# Shaping a nanobody against a cupin domain-containing protein

The target is a cupin domain-containing protein from the Bacteroidota/Chlorobiota group. Its binding site consists mostly of loops, rich in charged and polar side chains, together with a helical stretch.

Target sequence: MKNNSKIIRAHNYTWEGVGRKQYKTDGTAFRDIERFSLLGEGEGELELNCQTRYFEVQPGGYSSLEYHRHPHTVVIIRGSGSMVLGDEVHELNMHDVVYVSPETLHQFHADRGEPLGFLCVVDRYRDKPTVPDPDQAESMLRGTPAEKKARL

The binder is a 121-residue nanobody that starts as: QVQLVETGGGLVQPGGSLRLSCTASGFKLRHFNMHWVRQAPGKGLEWLSGIGLSSGTIFYADSVKGRFTISRDNAKNTLYLQMNSLQPDDTAVYFCAKGLQPGNLGGLKYWGQGTQVTVSS

A model of the two together, with the target as the first chain:
């Protein structure tokens, strides 16, 4: 019987035995973001009802502008940045904790000259995110604080 | 110009039913989370229900769960509230509201003039 307890050792924002998934794509809904799938997808982890991922956004980069039914729990563990949350823009600093409630538009930005790295905990079984089309995004954001920050 | 127009209120006996409608103009209903709220005489706003952008994302306040049903028809740009088992405590002006976050009052940007619901024997 396998022992499912484990420690994943970190070394300067990488994790032993965890693959880096890097997204460097011009003309997409996101830019210069990396993902490490830390817990919840591995063999012997099926008892977890959640998944823990680390995302790192390089300076000038951003995550997808999206909404979905499942919530996020986010802890900032590297650097600083900002985010679109609903129709607002909020600065993000080290150790800030963010709850993204169901159906709340959100996007993370590394826009303060350094990487933005955060832990993200989500439901194991969850809906797929929706990226609003340009018409919907305009409708949601025009005249709001987030209008100029949001990137499709 | 953004407008929300509530209709369907009226006088009803305890235990009765009403269906409220909220027709939106100046924006597409399908782009926003939508809500019903009410204000009883002499009281503040009470959030009742919200319907989200994603299919099946619906929230109810405990006071109305099981009795009220929110829905929308995006083609008609109309939000609905089916109200069953009405009680005198449900007497209020009912408003629909536009917001970005379901489940609370904090994201509400606009609401209409409201429609009066009166439950009395």
């Amino acid at each position: 019987m396998k022992n499912n307890s484990k420690i994943i050792r970190a070394h300067n924002y990488t994790w032993e035995g965890v693959g880096r998934k890097q997204y460097k794509t011009d003309g997409t809904a996101f830019r210069d973001i990396e993902r490490f799938s830390l817990l919840g997808e591995g063999e012997g982890e099926l008892e977890l009802n959640c998944q823990t991922r680390y995302f790192e956004v390089q300076p000038g980069g951003y995550s997808s502008l999206e909404y979905h039914r499942h919530p996020h729990t986010v802890v900032i563990i590297r650097g600083s940045g900002s985010m679109v949350l609903g129709d607002e823009v909020h600065e993000l600093n080290m150790h800030d904790v963010v709850y993204v409630s169901p159906e709340t538009l959100h996007q993370f930005h590394a826009d303060r000259g350094e990487p933005l790295g955060f832990l993200c905990v989500v439901d194991r079984y969850r809906d797929k995110p929706t990226v609003p089309d340009p018409d919907q995004a305009e409708s949601m954001l025009r005249g709001t604080p987030a209008e100029k920050k949001a990137r499709l | 110009q953004v407008q929300l127009v509530e209709t369907g209120g009226g006088l009803v006996q305890p235990g009765g039913s009403l269906r409220l409608s909220c027709t939106a103009s100046g924006f597409k209903l399908r782009h926003f989370n939508m809500h019903w709220v009410r204000q009883a005489p002499g009281k503040g706003l009470e959030w009742l229900s919200g319907i989200g952008l994603s299919s099946g994302t619906i929230f109810y306040a405990d006071s109305v769960k099981g009795r009220f049903t929110i829905s929308r028809d995006n083609a008609k740009n109309t939000l609905y509230l089916q109200m069953n088992s009405l009680q005198p405590d449900d007497t209020a002006v009912y408003f629909c509201a536009k917001g970005l976050q379901p489940g609370n009052l904090g994201g509400l940007k606009y609401w209409g003039q409201g429609t009066q619901v009166t439950v009395s024997s």

Numbering runs sequentially along each chain and follows no antibody scheme. Of the nanobody's binding loops, CDR1 initially meets the target's helix at D135, Q136, S139 and M140. CDR2 lies against target Y67, R69, P102 and E103, while CDR3 reaches target G86, D87 and P102 through T104.

All structures and effects on binding here come from computer prediction, not from laboratory measurement. Each design adds mutations to the template, meaning the best nanobody so far, and is compared with it.

## Design 1: H31F

Q: In CDR1, H31 rests against target D135, Q136 and S139 and hydrogen-bonds to S139. What does H31F do?

A: The design ranks about level, so the template stays. Phenylalanine covers the same residues without the hydrogen bond, suggesting that this bond is dispensable.

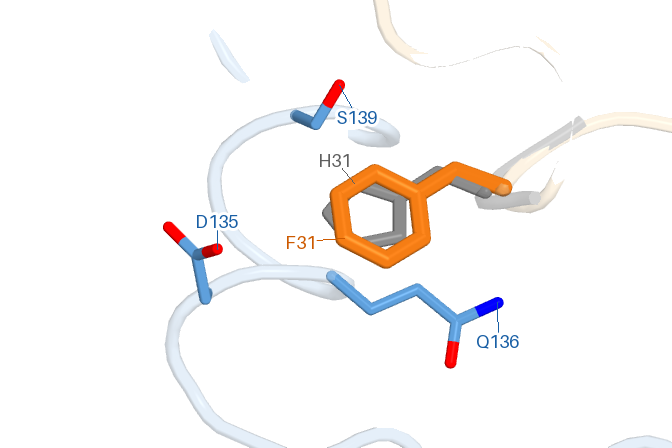
H31F beside target D135, Q136 and S139, with the old side chain gray, the new one orange and target residues blue. Only one of the repeated predictions is pictured each time, with dashes for its possible hydrogen bonds; the text goes by what most predictions agree on, which may be fewer bonds.

## Design 2: S54H

Q: S54 in CDR2 hydrogen-bonds to target E103 through both backbone and side chain. How does S54H fare?

A: The ranking hardly moves, and the mutation is not kept. Histidine preserves those bonds, bonds to target T130 and leans on Y67, R69 and E103. Binder T57 loses contact with R69, perhaps offsetting the gain.

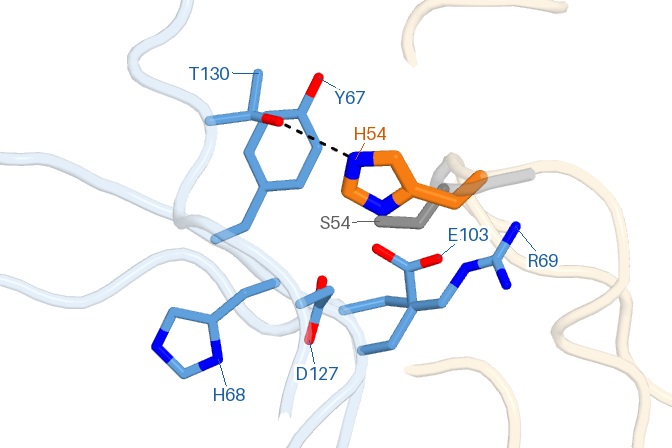
S54H among target Y67, R69, E103 and T130.

## Design 3: T57I/K109L

Q: T57 in CDR2 touches target R69 and hydrogen-bonds to E103, while K109 in CDR3 forms a salt bridge with target D87. What follows from T57I/K109L?

A: This pair ranks far lower, with no reliable placement on the target. Losing polar partners for the target's acidic residues is a plausible cause, though neither mutation is tested alone.

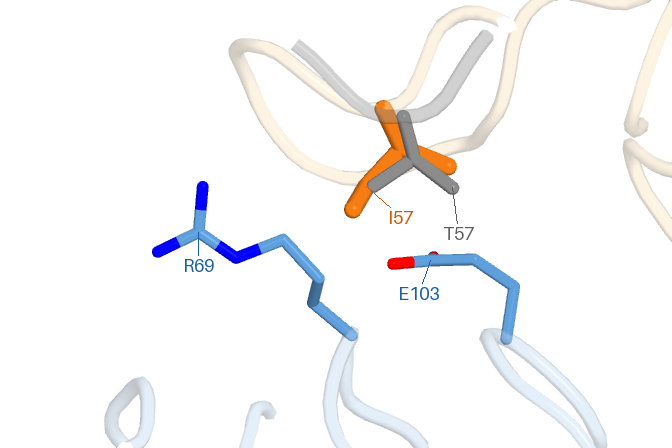
T57I near target R69 and E103.

## Design 4: G52R/S55R

Q: In CDR2, G52 only grazes target E103, and S55 brushes target R69. What is the effect of G52R/S55R?

A: It is computed to be strongly unfavorable, and the complex becomes too uncertain to read. The arginines may crowd the loop or repel target R69.

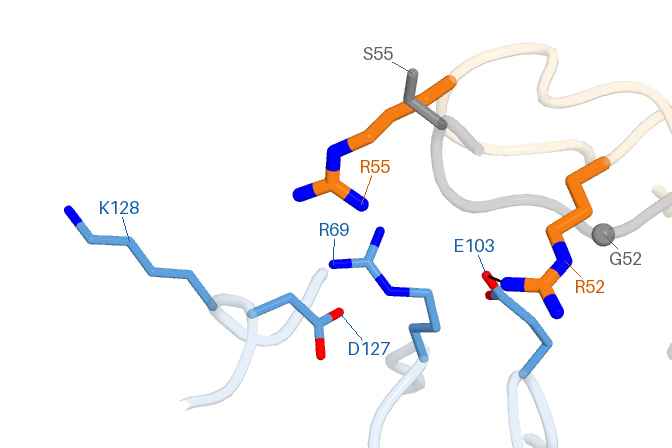
G52R/S55R with target R69, E103, D127 and K128.

## Design 5: F32T/L53Y

Q: F32 in CDR1 sits against target S139 and M140, and L53 in CDR2 against target Y67. How does F32T/L53Y compare?

A: It ranks much lower, and no dependable binding arrangement emerges. Threonine may cover M140 poorly, or tyrosine may not fit beside Y67.

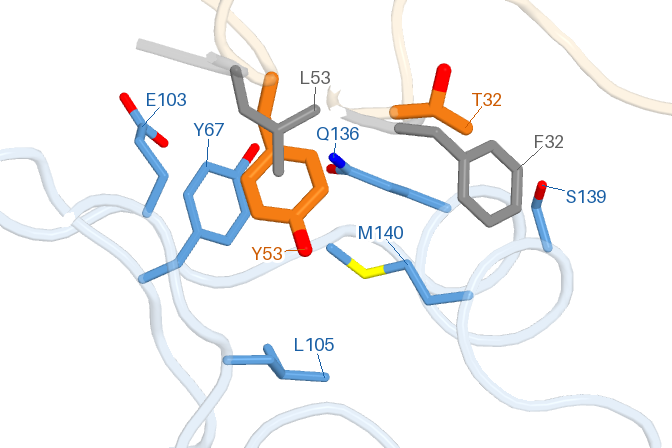
F32T/L53Y near target Y67, S139 and M140.

## Design 6: L53V/T57Y

Q: Binder L53 meets target Y67, and binder T57 meets target R69 and E103. What happens with L53V/T57Y?

A: The change is expected to hurt badly, leaving the nanobody's position unresolved. Valine's shorter reach or tyrosine's bulk could be responsible.

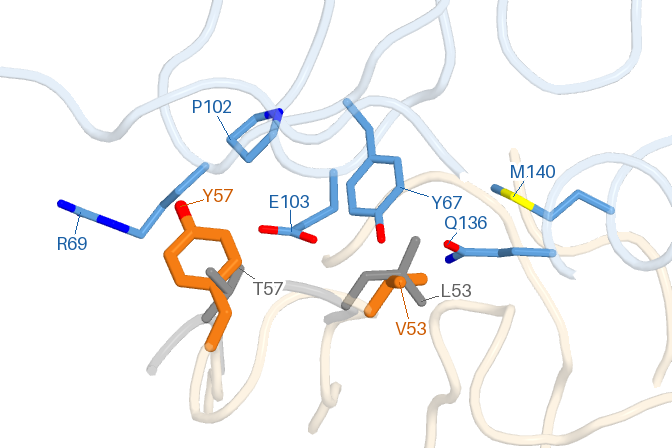
L53V/T57Y beside target Y67, R69 and E103.

## Design 7: K28H/T57R

Q: K28 in CDR1 forms a salt bridge with target D135, and binder T57 lies against target R69 and E103. Where does K28H/T57R rank?

A: Far lower, with no trustworthy contacts to inspect. Histidine, usually uncharged, may forfeit the salt bridge, while arginine would put positive charge near target R69.

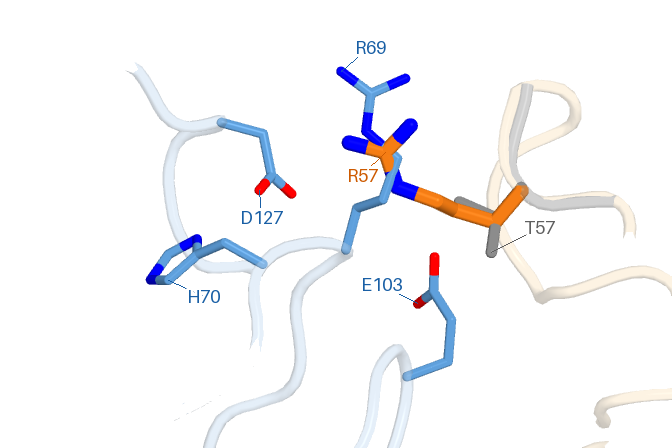
T57R, overlaid on the template's pose, near target R69, H70, E103 and D127.

## Design 8: L53N/K109R

Q: Binder L53 touches target Y67, and binder K109 pairs with target D87. What does L53N/K109R bring?

A: The combination is computed to be unfavorable. Both contacts survive, so they do not explain the drop. Polar asparagine may suit the Y67 ring less well, but arginine's share is unknown.

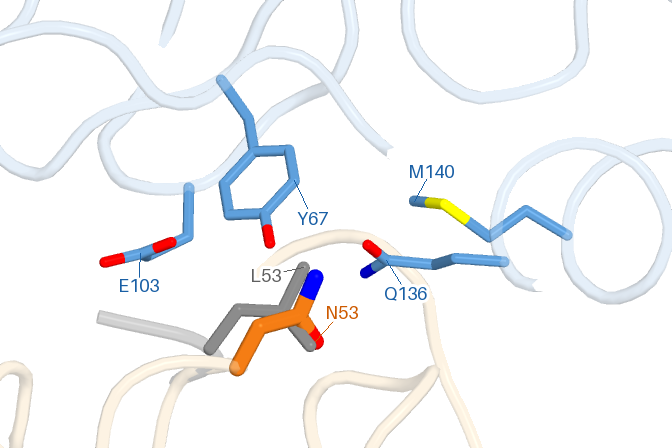
L53N with target Y67, E103, Q136 and M140.

## Design 9: T57N

Q: Binder T57 contacts target R69 and hydrogen-bonds to E103. How does T57N perform?

A: It ranks lower. Asparagine keeps these interactions, but binder F59 loses target P102, and binder P102 loses target E103. Threonine's compact, branched shape may help seat the surrounding interface.

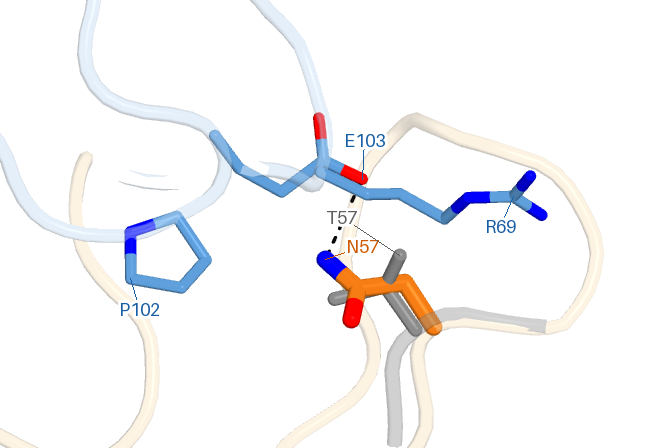
T57N beside target R69, P102 and E103.

## Design 10: S55G

Q: Binder S55 makes only glancing contact with target R69. What comes of S55G?

A: This mutation is expected to hurt. Glycine has no persistent target contact, and its flexibility may loosen CDR2.

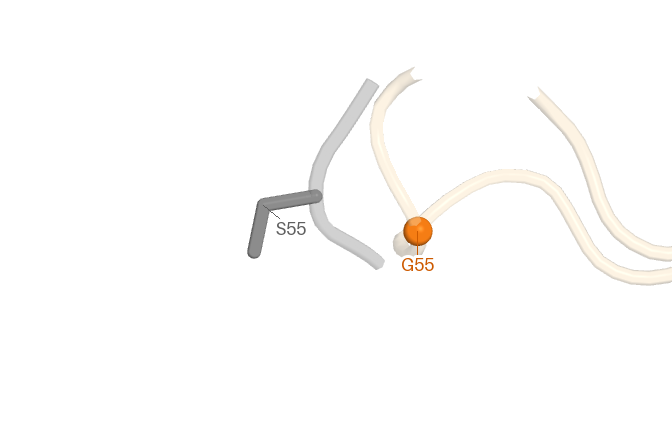
S55G, with no target residue near enough to draw.

## Design 11: L53M

Q: Binder L53 rests on target Y67. What does L53M change?

A: The design ranks higher and becomes the template. Methionine keeps Y67, reaches target M140 and makes a backbone hydrogen bond to E103. Its flexible, nonpolar chain probably suits the gap between the target's loop and helix.

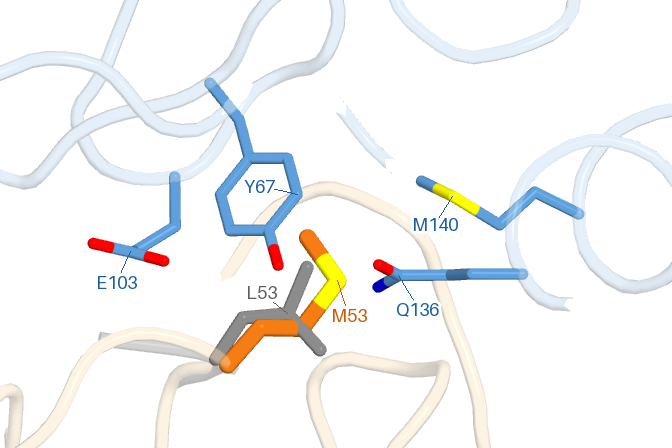
L53M among target Y67, E103, Q136 and M140.

## Design 12: M53P/S54L

Q: Binder M53 spans target Y67 and M140, binder S54 now touches target R69, and both hydrogen-bond to target E103. What about M53P/S54L?

A: The pair is computed to be highly unfavorable and yields no credible docking. Proline lacks a backbone NH and leucine a polar side chain, so either could disrupt bonding to E103.

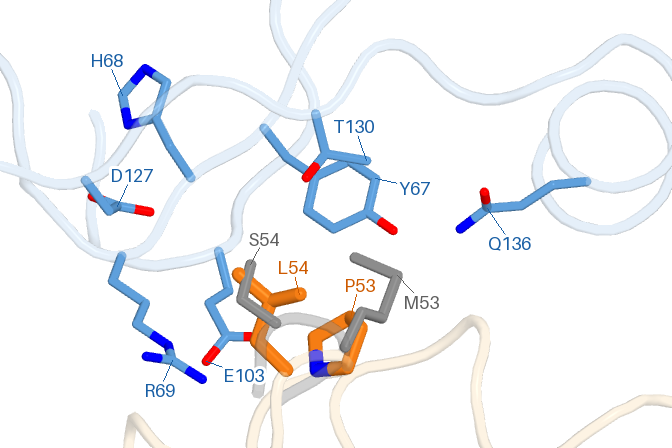
M53P/S54L near target Y67, R69 and E103.

## Design 13: F59Y

Q: F59 in CDR2 lies against target P102. How does F59Y turn out?

A: Tyrosine ranks lower. The contact persists and offers no explanation, although the added hydroxyl may be awkward to accommodate.

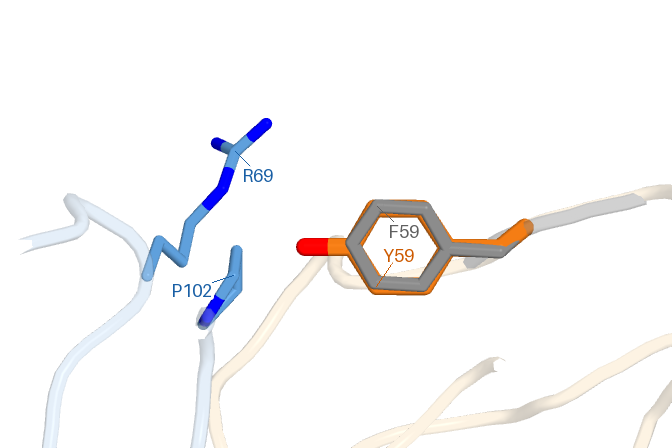
F59Y beside target R69 and P102.

## Design 14: S54Y

Q: Binder S54 touches target R69 and hydrogen-bonds to E103. What results from S54Y?

A: It is expected to hurt greatly, and the nanobody cannot be placed with confidence. Since histidine is tolerated here, the likely trouble is tyrosine's greater length or different bonding geometry.

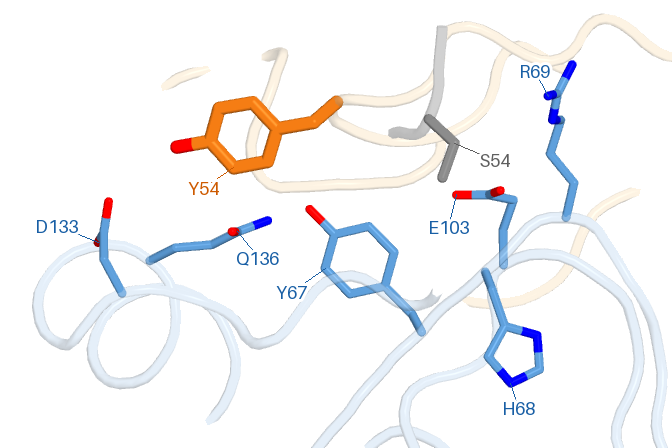
S54Y, overlaid on the template's pose, near target Y67, R69 and E103.

## Design 15: S54H/P102L

Q: Binder S54 engages target R69 and E103, while the binder's P102, in CDR3, touches target P102 and E103. How does S54H/P102L fare?

A: The pair is computed to be favorable and joins M53 in the template. H54 nestles against target Y67, R69 and E103, hydrogen-bonding to E103 and T130. Binder L102 touches only E103, while binder L100 gains packing and a backbone hydrogen bond with target L105. Binder K28 loses its salt bridge, M53 its bond to E103, and T57 its contact with R69.

S54H alone is neutral on the starting template, so the gain may reflect a resettled CDR3 or cooperation with M53.

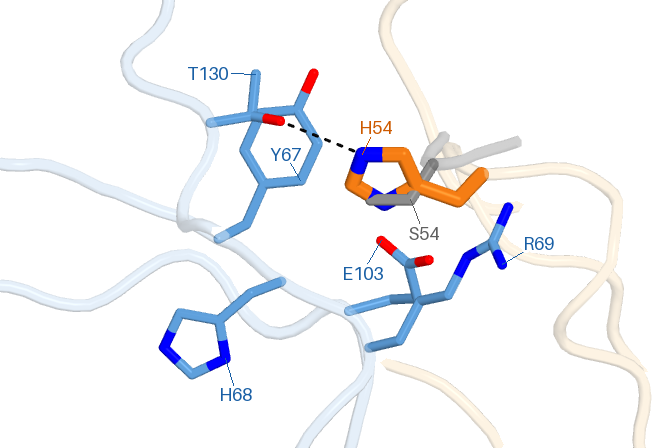
S54H with target Y67, H68, R69, E103 and T130.

## Design 16: H31F/L100N

Q: Binder H31 now touches target Q136 and hydrogen-bonds to S139. L100 in CDR3 contacts target G86, D87, L105 and M140, with a backbone bond to L105. What does H31F/L100N do?

A: It ranks higher, and both mutations are kept. F31 covers target D135, Q136 and S139, and its backbone bonds to Q136. N100 keeps target G86 and hydrogen-bonds to D87, giving up L105 and M140. Binder M53 touches target E103 and regains its bond there, and binder T57 recovers target R69.

An amide may suit acidic D87 better than leucine does. However, H31F is tested alone only on the starting template, so the credit cannot be divided.

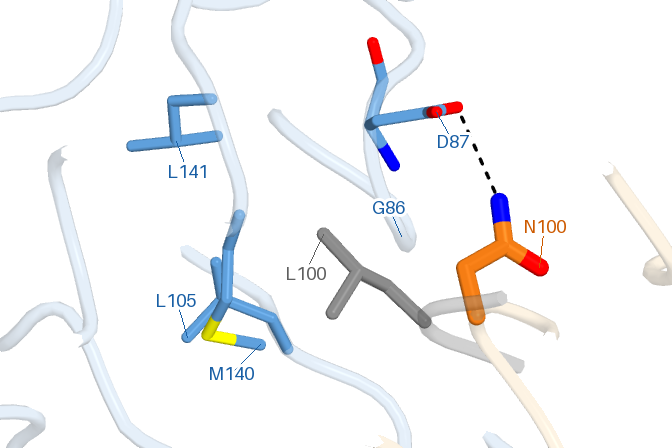
L100N near target G86, D87, L105 and M140.

## What the target wants

The best design overall is design 16, carrying H31F/L53M/S54H/L100N/P102L. It ranks far higher than the start, and its interface is predicted with confidence.

Final sequence: QVQLVETGGGLVQPGGSLRLSCTASGFKLRFFNMHWVRQAPGKGLEWLSGIGMHSGTIFYADSVKGRFTISRDNAKNTLYLQMNSLQPDDTAVYFCAKGNQLGNLGGLKYWGQGTQVTVSS

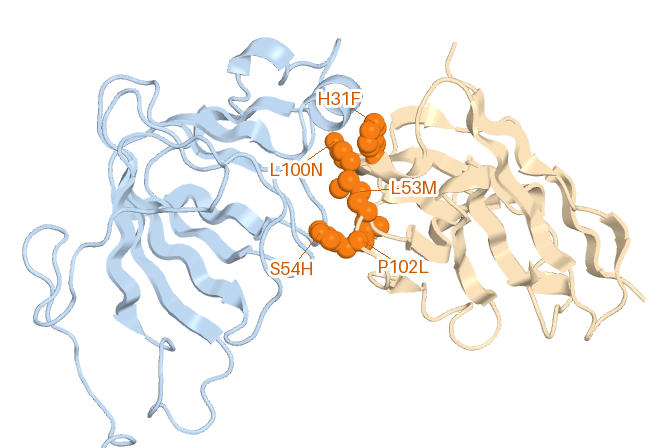
The final complex, with the target pale blue, the binder pale orange and side chains that differ from the start as orange spheres.

The predictions favor a binder that surrounds target E103, here with N33, M53, H54, T57 and L102. The clearest preference is for flexible, nonpolar methionine at binder position 53, linking target Y67 and M140. Nearby in CDR2, they favor a hydrogen-bonding serine or histidine at 54, serine over glycine at 55, threonine at 57 and phenylalanine over tyrosine at 59.

On either side, the best design covers the target's helix with aromatic F31 and F32, and meets target D87 with polar N100 and positive K109, which also pairs with target E88. Support for these choices comes from combined mutations and is less direct.

The predictions argue against tyrosine at binder position 54 and asparagine at 57. Paired mutations that put arginine, tyrosine or proline into CDR2 also rank far lower, suggesting that this loop has little tolerance for extra bulk or a changed backbone.